# Edits to a minibinder against TsaB

The target is TsaB from Bacillota, the type 1 dimerization subunit of the tRNA (adenosine(37)-N6)-threonylcarbamoyltransferase complex.

Target sequence: MNILAIDTTSTGLSIALVKGEESHYFTKEIGKSGHSATLMPQIDDMLKSHGVSVQNLDAVAVNVGPGSFTGIRIGVSAMTAIAFATGAKRIAVTSFDLIAHQRGEILAAVDAGHGNLYLAKCRNGKVLETSFCEASDAAKISGAVFTTLNDVGQTLAEVVKEKAQNGEYVNVFEPFYMRKSQAEREKDEV

Starting binder sequence: SPAFPFSEEYAIFREFFRSLFKFLGVDDDELFDELMDFFRSNDGDGSNIEEIPKFLAKLIEQAQ

Predicted complex (target, then binder):
């Protein structure tokens, strides 16, 4: 089974290729605006280096967020286009799936810019609840778990292999944007 | 919250779509211009994020 997976939601570029029993991955820091120039050439290099034609992909996977708005749009567009061109199945991954992978009970955190955080309470790889944390409150958070750049490619490969084994496919990639909690929205009501 | 500048996002997506077309083997400047016109018409404010992939897929299908 051949699966191509990408994560463009942060300042890093992560690409994983599952080729049968083997997994290959690439993770590199590229900055917030580097994805547009680097994503497609790096995908091409990964496929060619391991003798996989894009037409032989059984599935494509993408981190749908939360994270960088522009980064999510680039990644979703790339994997949607490849899925249409090849008929590959679609596997959606979230930033929280990557952070929570093979962990017990944690508070997962994703940088939301300007000192803000996207938060998720997670247990055994599953997201239980999510919230947006403003910068003034974010400084008070302790014990939150963030994605480390060095592990993203390997974790991406492991998560997509597990989802494929479980038949966890989607028909459409839906960007995962986080909103203020229901309690915060209720404050805006009289 | 600060919005990503309109012209800056356009330049980023133009670069990305050019690389995507090259990867897919779509060598059609008219089709590329149609995609960029669609992107520009939707202002790049995030309201069309789901529509861009669908439109791109339709354009690729028509080119084959």

All structures and effects on binding described here are computed predictions, not laboratory measurements.

## E9G/F23Y

Both edits fall in binder helix 1, where E9 forms a salt bridge with target R73 and F23 rests against target M40, I43, D44, V54 and I82. One would expect this candidate to bind far more weakly than the starting design, which remains the working design.

No reliable bound arrangement emerges. Glycine gives up the charge pairing and tyrosine brings a hydroxyl into a largely nonpolar patch, so either could be responsible.

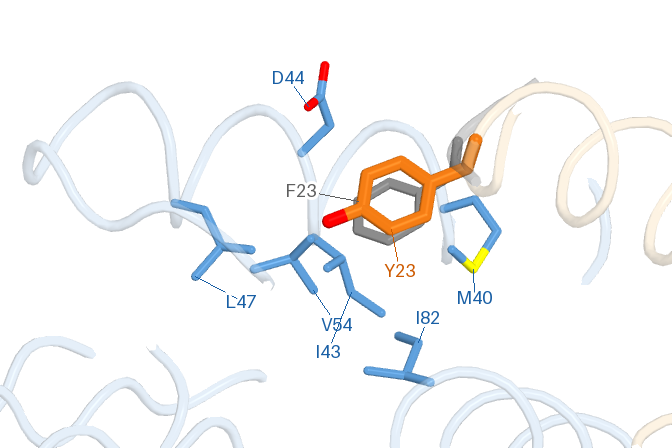
F23Y beside target M40, I43, D44, V54 and I82, with the old side chain gray, the new one orange and target residues blue. Only one of the repeated predictions is pictured each time, with dashes for its possible hydrogen bonds; the text follows the consensus of the predictions, so the two can differ.

## E9Y/I49L

Binder E9 pairs with target R73, while I49, in binder helix 3, contacts target F69, R73 and Y177. Against the working design, the candidate loses heavily on predicted affinity and is dropped.

Y9 lies against target T70 without the salt bridge, L49 retains only R73, and binder E15 loses its packing against target S36. Weakening the contacts around R73 from both helices is a plausible cause.

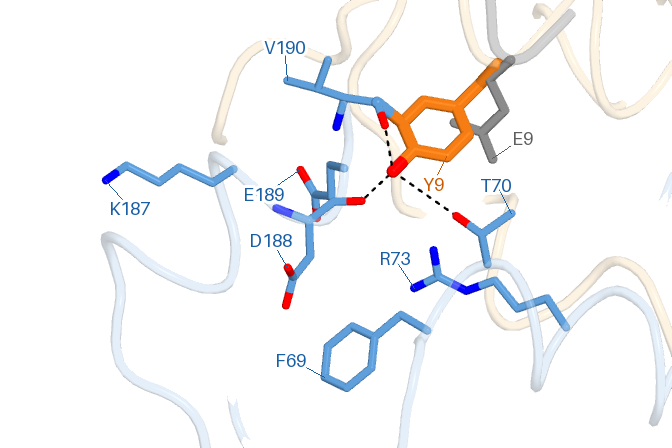
E9Y near target F69, T70 and R73.

## E9Q/F23M

These edits replace the binder's charged partner for target R73 and the ring that covers the target patch around M40 and I82. E9Q/F23M is predicted to be strongly unfavorable for binding, so neither edit is kept.

The binder cannot be placed with confidence. Glutamine keeps glutamate's size without its charge, and methionine is nonpolar but lacks a ring, suggesting that the charge, the ring or both matter.

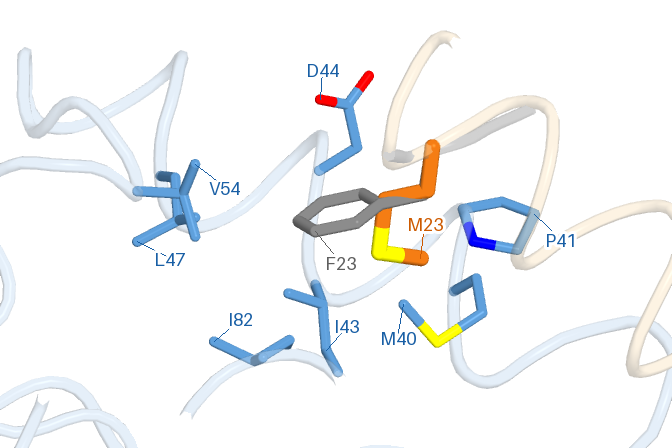
F23M, overlaid on the working design's pose, near target M40, I43, V54 and I82.

## F13L/L24D

In binder helix 1, F13 contacts target R73 and I74, and L24 grazes target A81, I82 and A85. The predicted outcome is a large loss of affinity, leaving the working design unchanged.

The pose is too uncertain to assign contacts. Leucine may cover R73 and I74 less well, and aspartate probably suits its nonpolar surroundings poorly.

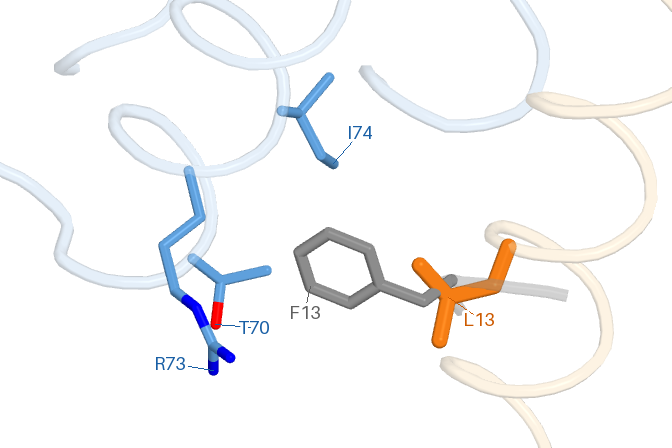
F13L, overlaid on the working design's pose, near target T70, R73 and I74.

## N48Q/E50T

Binder loop residue N48 brushes target R73. Binder E50, in helix 3, touches target P175 and sits near the like charge of target E174. With N48Q/E50T, predicted affinity roughly holds, and the edits are not adopted.

Neither new residue makes a lasting target contact. These positions may contribute little, or relief of charge repulsion may offset the lost packing.

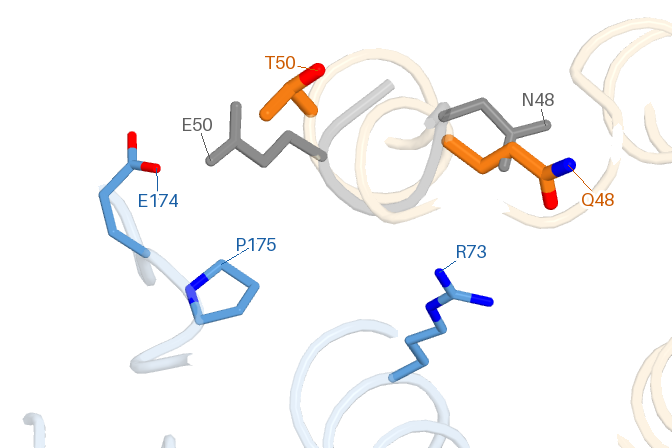
N48Q/E50T near target R73, E174 and P175.

## V26I/I49F

Binder V26 lies in a loop with no persistent target contact, whereas I49 meets target F69, R73 and Y177. The candidate is predicted to perform better against the target and becomes the working design.

I26 stays off the interface, and F49 now lies against target R73 and P175. Binder I60 gains contact with target A85, while binder P53 loses target S77. An aromatic ring suits both arginine and proline surfaces, making I49F the likelier contributor, although it is not tested alone.

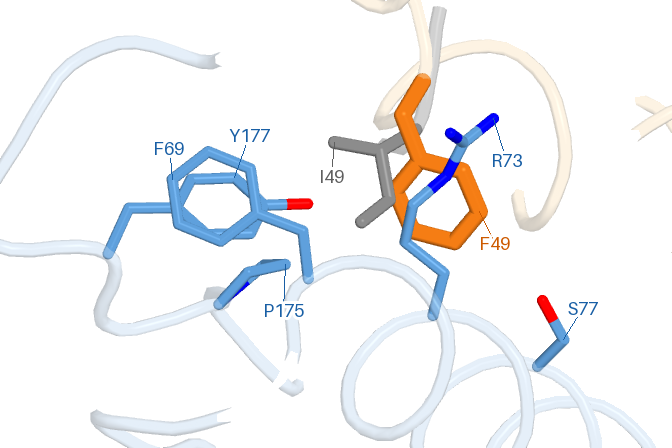
I49F among target F69, R73, P175 and Y177.

## F13L/F23V

Binder F13 covers target R73 and I74, and F23 now spans target M40, I43, D44, L47, V54 and I82. One would expect this variant to bind much more weakly than the working design, and it is set aside.

No dependable pose is obtained. Both replacements are nonpolar but smaller, which suggests that hydrophobicity alone is insufficient at one or both sites.

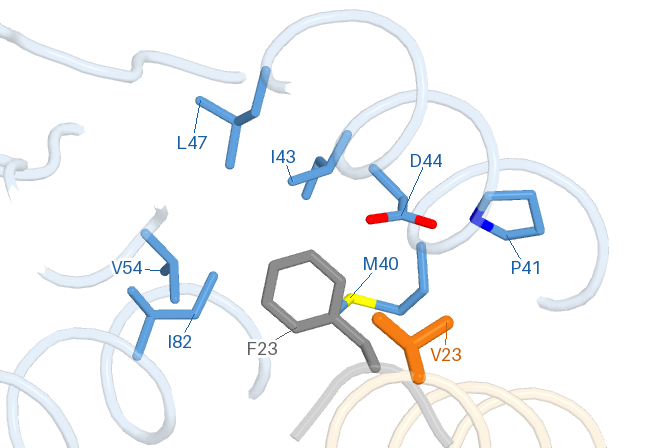
F23V near target M40, I43, L47, V54 and I82.

## F6L/F16L

In binder helix 1, F6 has no stable target contact, while F16 sits among target S36, M40, I74, S77 and A78. The candidate roughly ties on predicted affinity, so the working design stands.

L6 remains uninvolved, and L16 keeps only S36 and I74. Binder I12 picks up target T70 and I74, and binder L24 settles against target A85, while a salt bridge from binder D43 to target R73 disappears. The added packing may compensate for the losses.

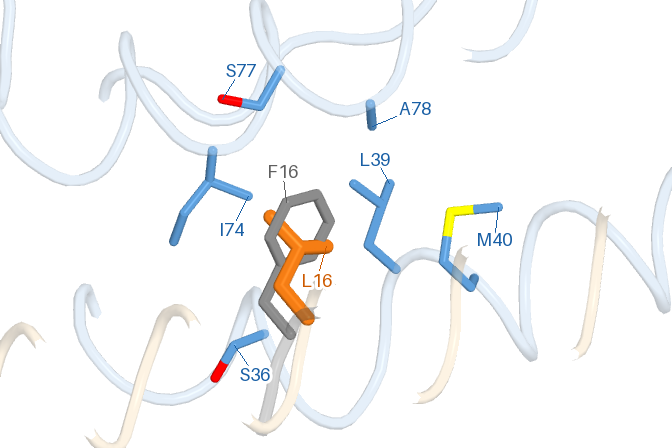
F16L near target S36, M40, I74, S77 and A78.

## E15K/L24V

Binder E15 hydrogen-bonds to target S36 and lies against S36 and A37, while binder L24 lightly touches target A81 and A85. The pair is predicted to be highly unfavorable for binding and is discarded.

K15 only skims S36, V24 loses touch with the target, and the bridge from binder D43 to target R73 opens. That bridge also opens with F6L/F16L at no apparent net cost, so the missing hydrogen bond or reduced packing seems a better explanation.

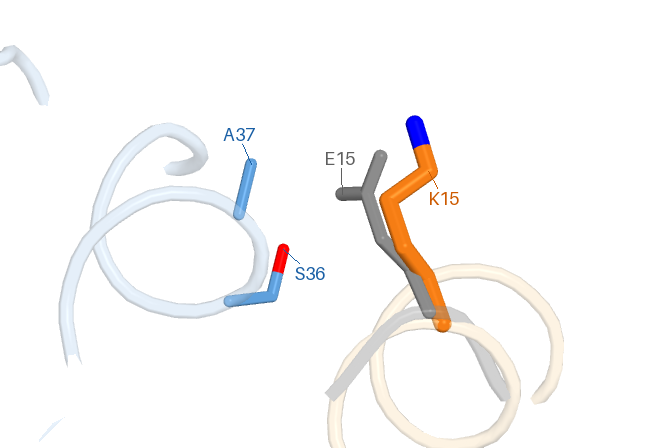
E15K beside target S36 and A37.

## E9Y/F13Q

Binder E9 and F13 both engage target R73, one by charge and the other by packing that extends to target I74. The predicted outcome is a loss of affinity, and the working design is retained.

Y9 hydrogen-bonds to R73 and contacts target F69, T70 and R73. Q13 makes only glancing contacts, and binder F23 loses target L47. Tyrosine's new interactions apparently do not make up for losing the salt bridge and the F13 ring together.

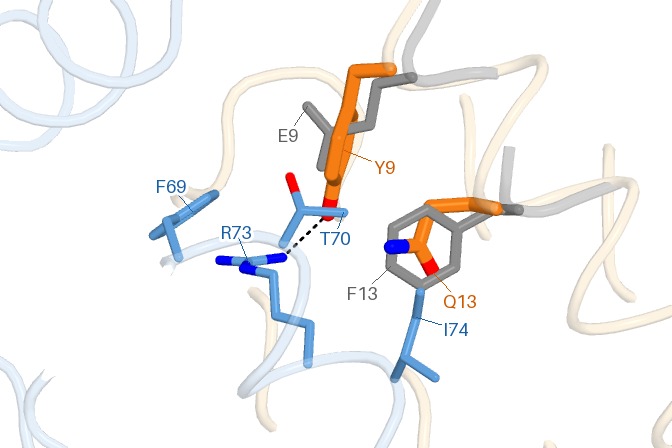
E9Y/F13Q near target F69, T70, R73 and I74.

## D45E/I60V

Binder loop residue D45 forms a salt bridge with target K187, and I60, in binder helix 3, contacts target A81, F84 and A85. After these edits, predicted affinity stays about level, and neither is carried forward.

E45 has no consistent target partner, and V60 keeps only A85. The loop salt bridge and some of the packing at position 60 thus appear dispensable.

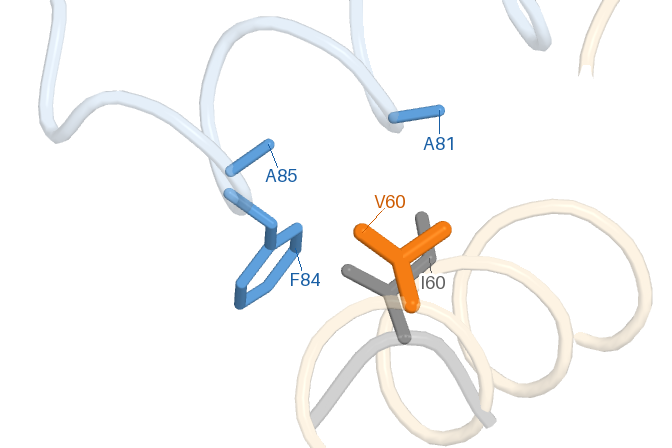
I60V near target A81, F84 and A85.

## F49R/A57Y

In binder helix 3, F49 rests on target R73 and P175, and A57 on target F84. The candidate is predicted to perform worse than the working design and is not kept.

R49 shifts to target Y177, Y57 still meets F84, and binder I60 loses target A85. Arginine may be repelled by R73, while the bulkier tyrosine may disturb the helix's fit.

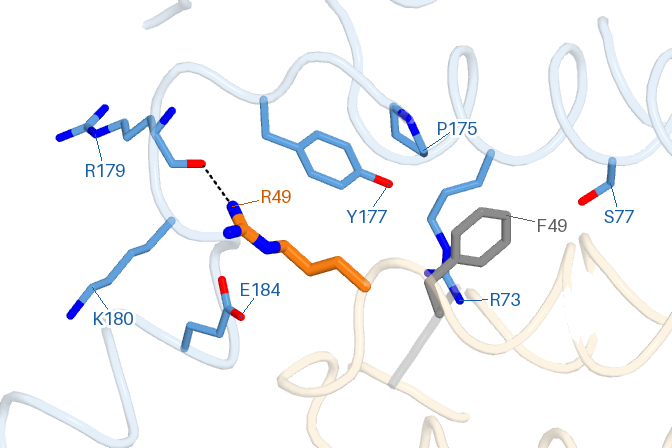
F49R near target R73, P175 and Y177.

## E15L/L20P

In binder helix 1, E15 hydrogen-bonds to target S36, and L20 contacts target M40 and A81. One would expect far weaker binding from this candidate, so the working design is unchanged.

The prediction yields no trustworthy complex. Proline probably distorts the main binding helix, and the leucine side chain cannot supply the hydrogen bond.

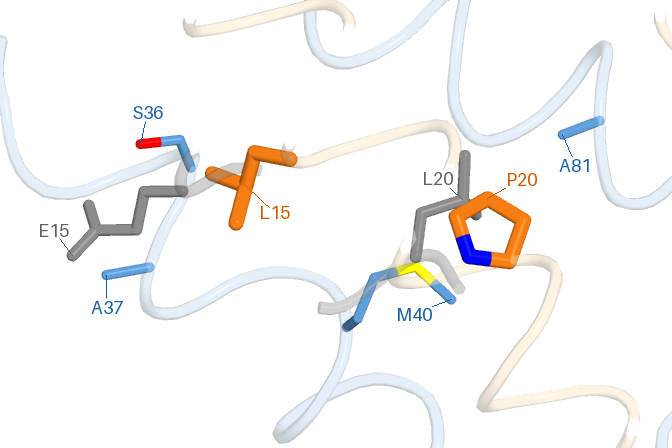
E15L/L20P near target S36, A37, M40 and A81.

## S47D/L56F

Binder loop residue S47 touches target E184, and L56, in binder helix 3, touches target A81. Against the working design, the candidate loses on predicted affinity and is dropped.

D47 makes no sustained target contact. F56 still meets A81, but binder I60 no longer does. Repulsion between D47 and E184, or crowding by the larger ring, could account for the loss.

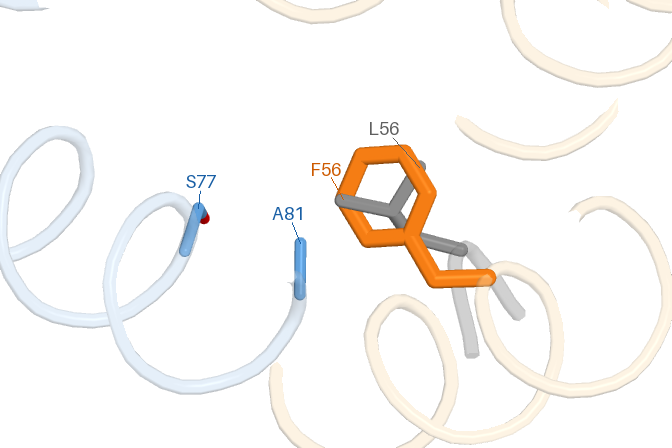
L56F near target S77 and A81.

## S19G/P53L

S19, in binder helix 1, contacts target M40, and P53, in binder helix 3, contacts target T80. S19G/P53L is predicted to be favorable for binding, and both edits enter the working design.

G19 only brushes M40, while L53 lies against target S77. Binder F49 gains target V76, and binder L56 loses target A81. Removing a proline may let helix 3 seat more comfortably, but the effect of S19G cannot be separated.

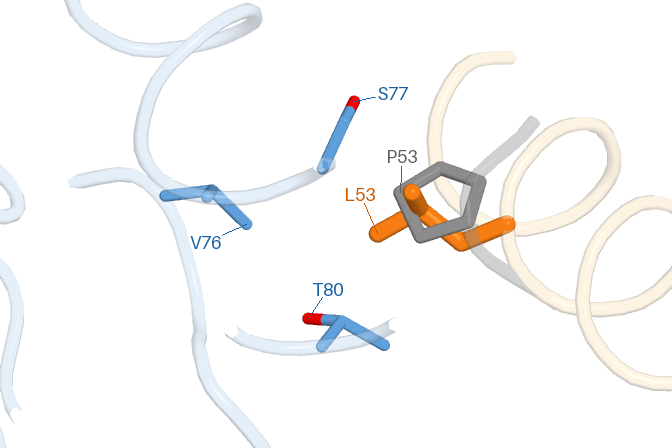
P53L near target V76, S77 and T80.

## Final design

The best design carries S19G/V26I/I49F/P53L. It has a confidently modelled interface and is predicted to bind far better than the starting design.

Final binder sequence: SPAFPFSEEYAIFREFFRGLFKFLGIDDDELFDELMDFFRSNDGDGSNFEEILKFLAKLIEQAQ

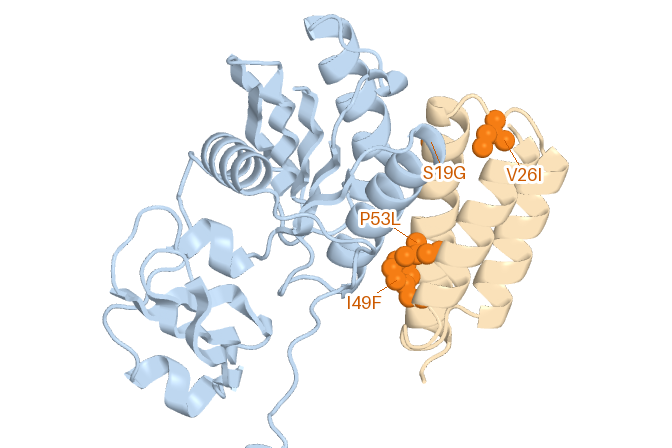
The final complex, with the target pale blue, the binder pale orange and side chains that differ from the start as orange spheres.

## What the predictions favor

The predictions favor two binder helices presenting mostly nonpolar side chains, supported by specific polar contacts. Because all edits come in pairs, preferences at single positions are inferences.

In helix 1, glutamates are favored at position 9, for target R73 and T70, and at position 15, for target S36. Phenylalanines are favored at position 13, against target R73 and I74, and at position 23, over the target patch including M40, I43, L47, V54 and I82. Binder L20 covers target M40 and A81, and position 16 appears to accept phenylalanine or leucine.

In helix 3, the favored combination is an aromatic ring at position 49 against target R73, V76 and P175, with leucine at 53 against target S77. Alanine at 57 and isoleucine or valine at 60 serve the target surface around F84 and A85. Binder positions 6, 45, 48 and 50 appear tolerant of the changes tried.

The predictions argue against removing either helix 1 glutamate, replacing F13 or F23, shortening L24 or placing proline within helix 1. Arginine at 49, aspartate at 47 and large rings at 56 or 57 also appear only in candidates predicted to bind more weakly.